Scientist: The target is hemerythrin from Mycobacteriales, and the site is a mostly helical surface of nonpolar side chains and arginines.

The target sequence is: MRRFPRVTQKPITTGQDVVDYLEAQHEAIRALFVETLDAADAETKREKFTRLRTMLAVHETAEEMMVHPRARRKIEGAGVVVDARLAEEHDSKVALSELEKLDIDIADFTKGLIHLQAAVLEHAEKEESEEFPLLTEHLEPEELERLAVAVQVAERIAPTHPHAGVESATANFALGPFASLIDRARDALRGAA

The starting 63-residue minibinder is: MTPEEEAKLERSIQKFVPRLKALFRQGEGLEVFVAMVKFTAERGLSKAKAEDTHLDIALRLPQ

Co-folded model of the target and the binder:
């Protein structure tokens, strides 16, 4: 059954520094928040929010898979900075998951989105001021370029919805329940039970 | 890890990657994600080694 057309994916870029790549994503996220809040009608607002949710979930997961672990292990003293960022990402996933449950037309949605925007933008600013400079200072240029490739791969495989508690997609198979839920959802849409 | 354990892991990765590359090229990103996490979990790798292994596999996928 062909109910799920394959989404066209952009090419993986090489020769790019991971910090530059992530900062460009931060700018795209900042813009998408504004576009969602400024949407002229509910249908447009819903479309923009869907894109925002997807971009946030993918961006944060890619950082958790490829960037934060590298910073923690390769850079002495970075653990405190990384742990703060992971806590912020956890909180953002909780907030985003709660927003997904609300009607887009109610005041609580807009209020929650404004609070999420403030938190995410502050988080991005802290990454840019506290974590990313450590990467640039302590990693070789070739390593920064390899991380950019790894992040792009992670983005193509990352979940598109927030899943609080999966900030470390690692050896304990913490994603098992999540993977099962996604498999069941895909099966239900294909008509399989 | 011992050199022998490292060599065994490398052989496992070499057998695993071709199937994963096919899924990646087909746009089956979620299947790739689940497969990568499962691969390292099934082999009982430490958290640090699993993270390094995921990076290593990710770098091979667009080749």
């Amino acid at each position: 059954m062909r109910r799920f057309p394959r989404v066209t994916q952009k090419p993986i870029t090489t020769g790019q520094d991971v910090v530059d790549y992530l900062e460009a994503q931060h700018e795209a996220i900042r813009a998408l928040f504004v576009e969602t809040l400024d949407a002229a009608d509910a249908e447009t607002k819903r479309e923009k929010f869907t894109r925002l949710r997807t971009m946030l979930a993918v961006h944060e997961t890619a950082e958790e898979m490829m960037v934060h672990p590298r910073a923690r292990r390769k850079i002495e003293g970075a653990g405190v900075v990384v742990d703060a960022r992971l806590a912020e990402e956890h909180d953002s996933k909780v907030a985003l998951s709660e927003l997904e449950k609300l009607d887009i037309d109610i005041a609580d949605f807009t209020k929650g989105l404004i609070h999420l925007q403030a938190a995410v933008l502050e988080h991005a600013e802290k990454e840019e001021s506290e974590e990313f400079p450590l990467l640039t200072e302590h990693l070789e240029p070739e390593e920064l370029e390899r991380l950019a490739v790894a992040v792009q791969v992670a983005e193509r495989i990352a979940p598109t919805h927030p899943h609080a508690g999966v900030e470390s997609a690692t050896a304990n198979f913490a994603l098992g329940p999540f993977a099962s839920l996604i498999d069941r959802a895909r099966d239900a849409l294909r008509g399989a039970a | 890890m011992t050199p022998e354990e490292e060599a065994k892991l490398e052989r496992s990765i070499q057998k695993f990657v071709p199937r994963l590359k096919a899924l990646f090229r087909q746009g089956e990103g979620l299947e790739v994600f689940v497969a990568m996490v499962k691969f390292t979990a099934e082999r009982g790798l430490s958290k640090a080694k699993a993270e390094d292994t995921h990076l290593d596999i990710a770098l091979r996928l667009p080749q």

Colleague: All structures and binding effects here are predictions, and experiments might disagree. Mutated residues are the binder's, and the partners they touch are the target's.

Scientist: His54 grazes Met66, and Leu55 rests against Met66 and Arg70. Would the His54Val, Leu55Phe variant bind better or worse than the start?

Colleague: Far better, by prediction, making it the current lead. The binder shifts, Val54 meets Phe178, and Phe55 adds Leu147 and Ala150. More buried nonpolar surface probably helps, though neither mutation is isolated.

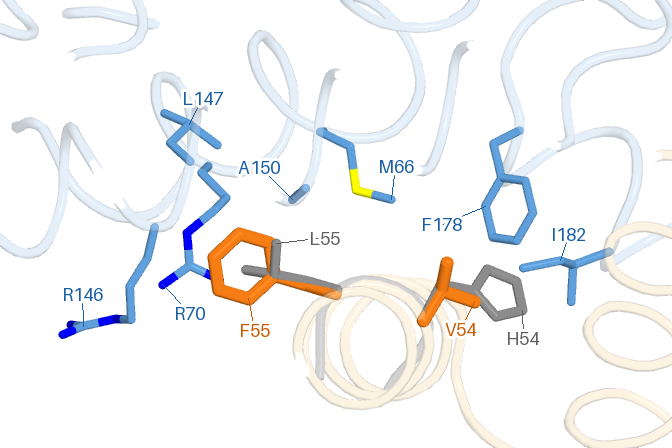
Leu55Phe and His54Val, old side chains gray and new orange, with target Met66, Leu147 and Phe178 in blue. Dashes in these pictures mark polar contacts in a single prediction; the description keeps to bonds found in a majority of the models.

Scientist: Lys47 brushes Arg186, Glu51 touches Pro69 and pairs with Arg73, and Ala58 meets Ala150 and Val153. Is binding increased, decreased or unchanged by Lys47Ile, Glu51Asp and Ala58Leu?

Colleague: Predicted binding is greatly decreased. Ile47 has no steady partner, Asp51 keeps Arg73 but loses Pro69, and Leu58 meets Met66, Val153 and Ala154. Leucine may be too bulky there, but any of the three could contribute.

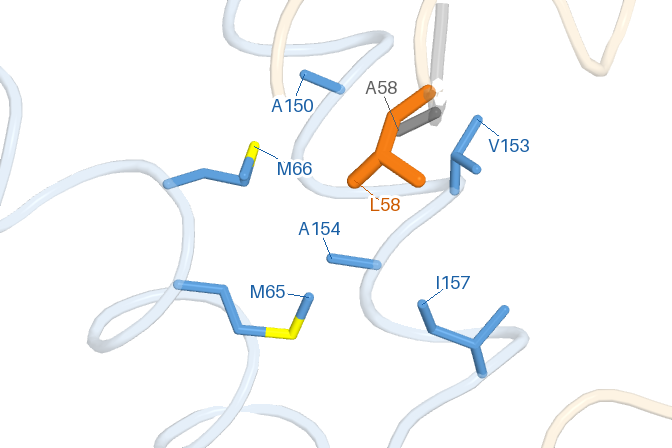
Ala58Leu beside target Met66, Val153 and Ala154.

Scientist: Phe24 covers Ile12, Val153, Arg156 and Ile157, Asp52 pairs with Arg70 and Arg73, and Phe55 lies against Met66. Do Phe24Leu, Asp52Tyr and Phe55Glu make a tighter or looser binder?

Colleague: Far looser, as modelled, with no reliable placement. Losing two aromatic contacts and the salt bridges together is a plausible cause.

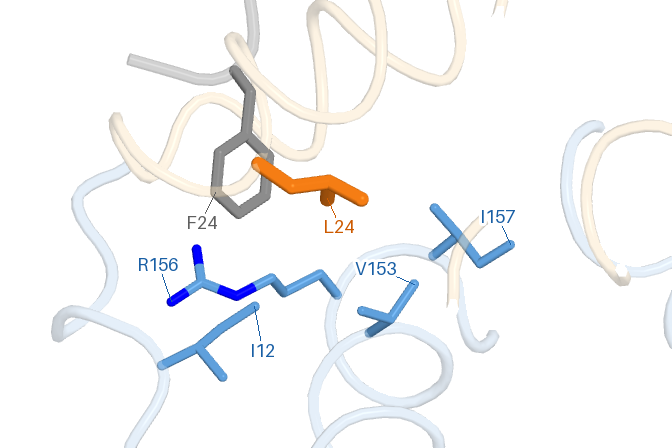
Phe24Leu with target Ile12, Val153, Arg156 and Ile157.

Scientist: Ala48, in the third helix, just reaches Arg73. What does Ala48Asp do to the interaction?

Colleague: Nothing notable is predicted, so the lead stays. Asp48 forms a salt bridge with Arg73, perhaps adding little because binder Glu51 and Asp52 already engage it.

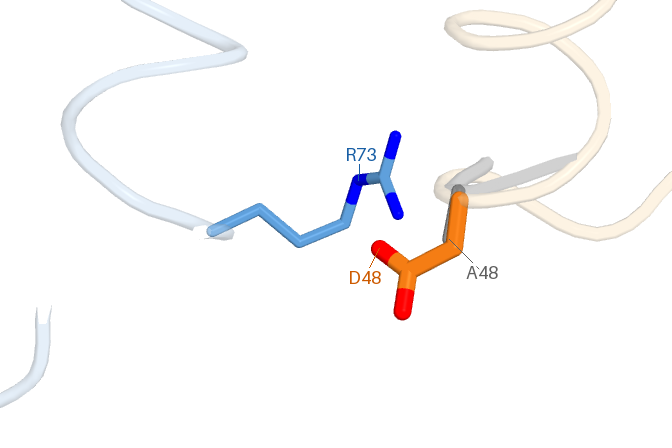
Ala48Asp beside target Arg73.

Scientist: Gly29 skims Arg156 and Ile157, Glu51 contacts Pro69 and Arg73, and Val54 meets Phe178. Would Gly29Tyr, Glu51Tyr and Val54Ile bind better or worse?

Colleague: Far worse in the prediction, without a dependable pose. All three residues grow and a salt-bridging charge disappears, so crowding or lost attraction could be responsible.

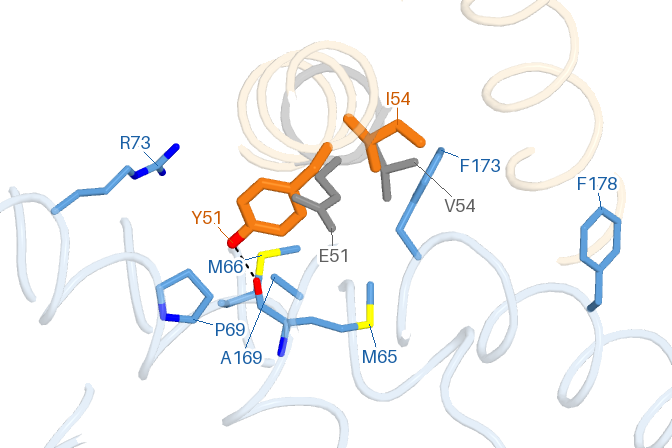
Glu51Tyr and Val54Ile near target Pro69, Arg73 and Phe178.

Scientist: Phe55 sits among Met66, Arg70, Leu147 and Ala150. How would you classify the effect of Phe55Glu alone?

Colleague: Computed binding is sharply decreased. Glu55 pairs with Arg70 and Arg73, while binder Asp52 loses Arg70 and Ala58 loses Ala150. Salt bridges apparently cannot replace the ring's nonpolar packing.

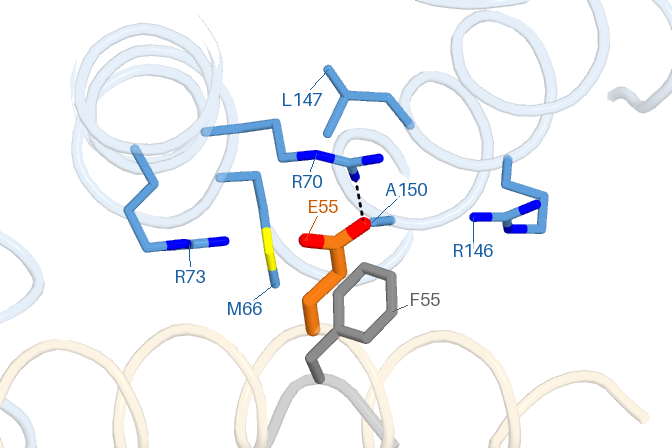
Phe55Glu with target Met66, Arg70 and Arg73.

Scientist: Lys47 lightly touches Arg186, and Phe55 occupies that same patch. Is the Lys47Pro, Phe55Tyr variant tighter or looser than the current lead?

Colleague: It is predicted to be much looser. Pro47 meets Thr170, and Tyr55 keeps phenylalanine's partners. These contacts don't explain the drop, though proline, lacking a backbone NH, could disturb the third helix.

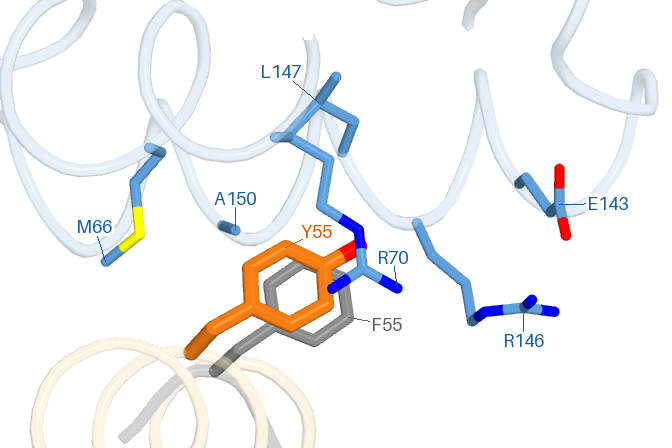
Phe55Tyr among target Met66, Arg70, Leu147 and Ala150.

Scientist: Gly44 lies in a loop, with no lasting target contact. What does Gly44Asp do?

Colleague: It greatly loosens the modelled interaction. Asp44 has no steady partner either, yet the binder shifts. The loop may need a backbone shape that glycine adopts more easily.

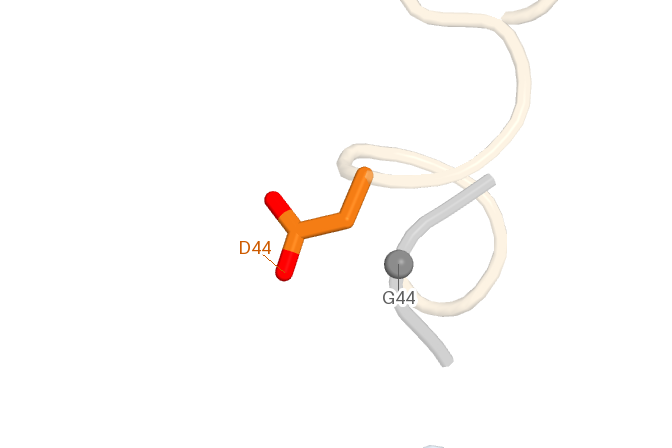
Gly44Asp, with no target residue close enough to draw.

Scientist: Back at Phe55, against Met66, Arg70, Leu147 and Ala150, would Phe55Tyr alone bind better or worse?

Colleague: Better, by prediction, and it becomes the current lead. The ring keeps its partners, while target Arg73 gains a hydrogen bond to binder Ala48's backbone and packing from Asp52, which may explain the gain. This implicates Lys47Pro in the earlier pair's decline.

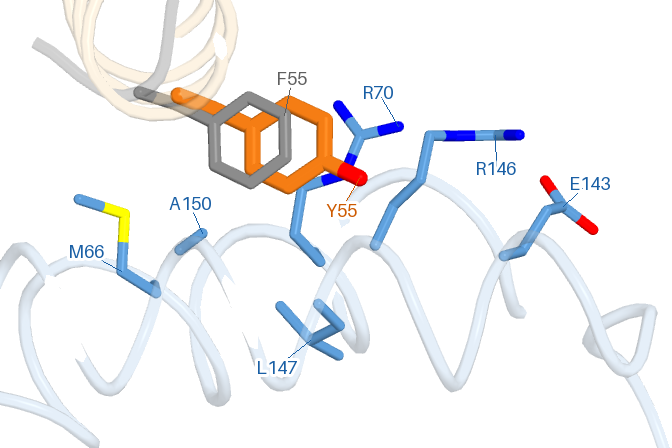
Phe55Tyr near target Met66, Arg70, Glu143 and Leu147.

Scientist: Val37 grazes Ile182, Glu51 contacts Pro69 and Arg73, and Val54 touches Phe178. Do Val37His, Glu51Ala and Val54His increase binding, decrease it or leave it unchanged?

Colleague: Predicted binding increases, and all three carry forward. The pose shifts: His37 lies against Met65, Ala51 keeps Pro69 without the salt bridge, and His54 only brushes Met65 and Met66. The new seating may suit the target, but no single mutation can be credited.

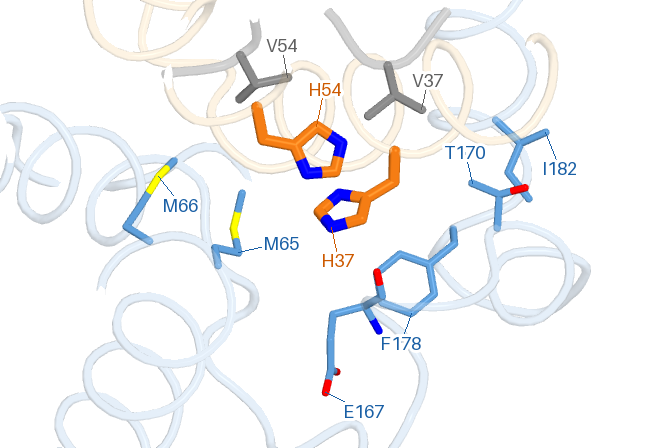
Val37His and Val54His near target Met65, Met66 and Phe178.

Scientist: Leu30 rests on Pro159, and Leu59 on Arg146, Val149 and Ala150. Is the Leu30Tyr, Leu59Asp variant tighter or looser?

Colleague: Far looser, as computed, and its placement is uncertain. Aspartate is probably costly to bury against valine and alanine, though tyrosine's bulk could also matter.

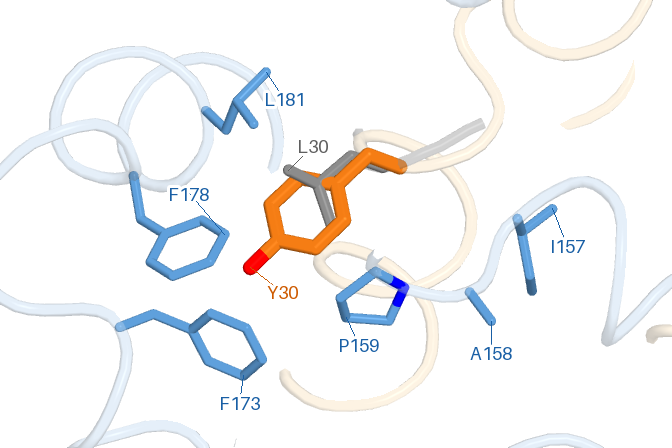
Leu30Tyr, overlaid on the earlier pose, near target Ile157 and Pro159.

Scientist: Neither Phe16 nor Lys38 steadily touches the target. What do Phe16Ser and Lys38Tyr do to the interaction?

Colleague: They are predicted to loosen it severely, leaving no trustworthy pose. Contacts offer no explanation; perhaps Phe16 supports the binder's own fold.

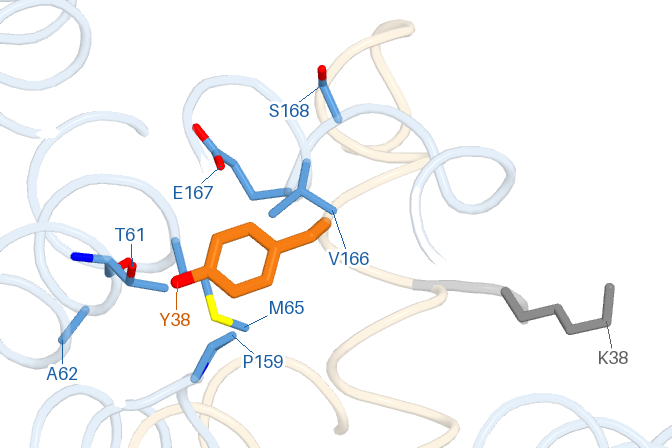
Lys38Tyr, overlaid on the earlier pose, near target Met65 and Val166.

Scientist: Glu28, in a loop, skims Arg3, and Phe39 has no regular partner. Would Glu28Arg with Phe39Trp bind better or worse?

Colleague: Neither; expected binding is about the same, and the lead stands. Neither new side chain holds onto the target, which probably explains the tolerance.

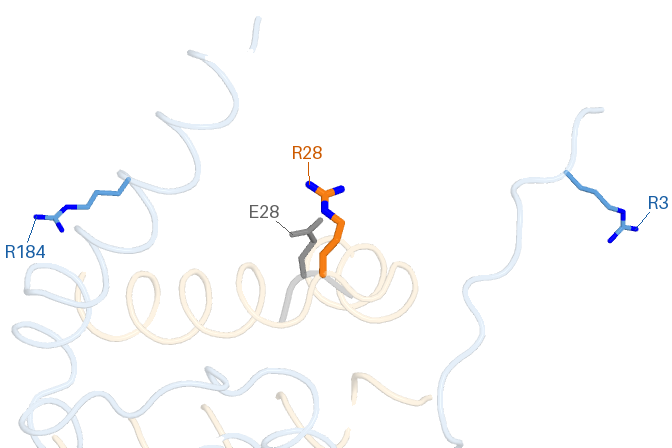
Glu28Arg with target Arg3 and Arg184.

Scientist: Lys38, in the second helix, lacks a stable contact. How would you classify Lys38Ile?

Colleague: Predicted binding is essentially unchanged, so lysine stays. Ile38 reaches Leu189 and binder Glu42 pairs with Arg186, but these contacts may be too peripheral to matter.

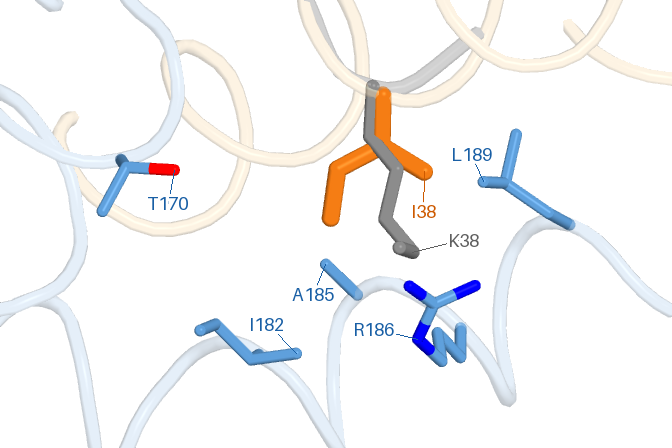
Lys38Ile beside target Arg186 and Leu189.

Scientist: Phe24 covers Ile12, Val153, Arg156 and Ile157, Arg25 has no steady partner, and Phe33 meets Thr61, Met65, Ile157 and Pro159. Tighter or looser with Phe24Val, Arg25Leu and Phe33Trp?

Colleague: Neither; modelled affinity roughly matches the current lead, which stays. Val24 keeps only Arg156, and Leu25 remains unengaged. In a shifted pose, Trp33 touches Ile157, Pro159, Val166 and Ala185 and hydrogen-bonds to Glu167. Gains may offset losses.

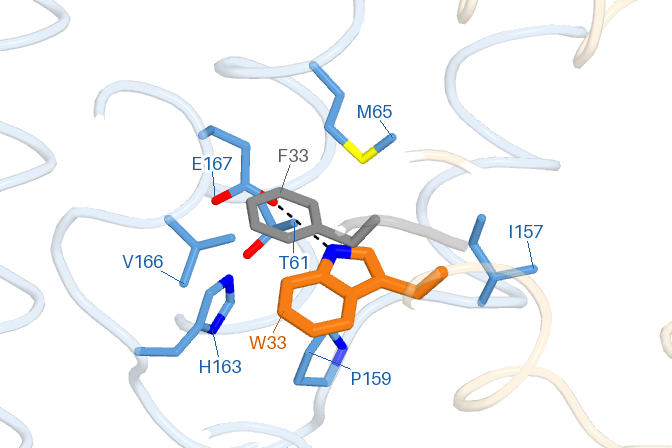
Phe33Trp with target Ile157, Pro159, Val166 and Glu167.

Scientist: Which design is best overall?

Colleague: The one carrying Val37His, Glu51Ala and Leu55Tyr relative to the start, with His54 restored. It is predicted to bind far better than the start, and its sequence is: MTPEEEAKLERSIQKFVPRLKALFRQGEGLEVFVAMHKFTAERGLSKAKAADTHYDIALRLPQ

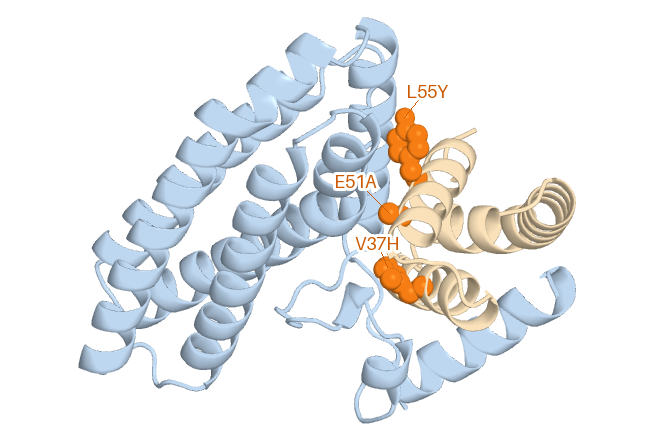
The final complex, target pale blue and binder pale orange, with side chains that differ from the start as orange spheres.

Scientist: So what does this target want from a binder?

Colleague: Most clearly, the predictions favor an aromatic ring at binder position 55, preferably tyrosine, against target Met66, Arg70, Leu147 and Ala150. Nearby, acidic Asp52 pairs with target Arg70 and Arg73, small Ala51 meets Pro69, and His37 meets Met65. Nonpolar binder residues Phe24, Leu30, Phe33, Ala58 and Leu59 cover the target from Val149 to Pro159, although their mutations all come in groups.

The predictions disfavor acid at binder position 55 and possibly 59, proline at 47, aspartate replacing Gly44, and perhaps bulk at 58. Extra salt bridges alone bring no evident gain.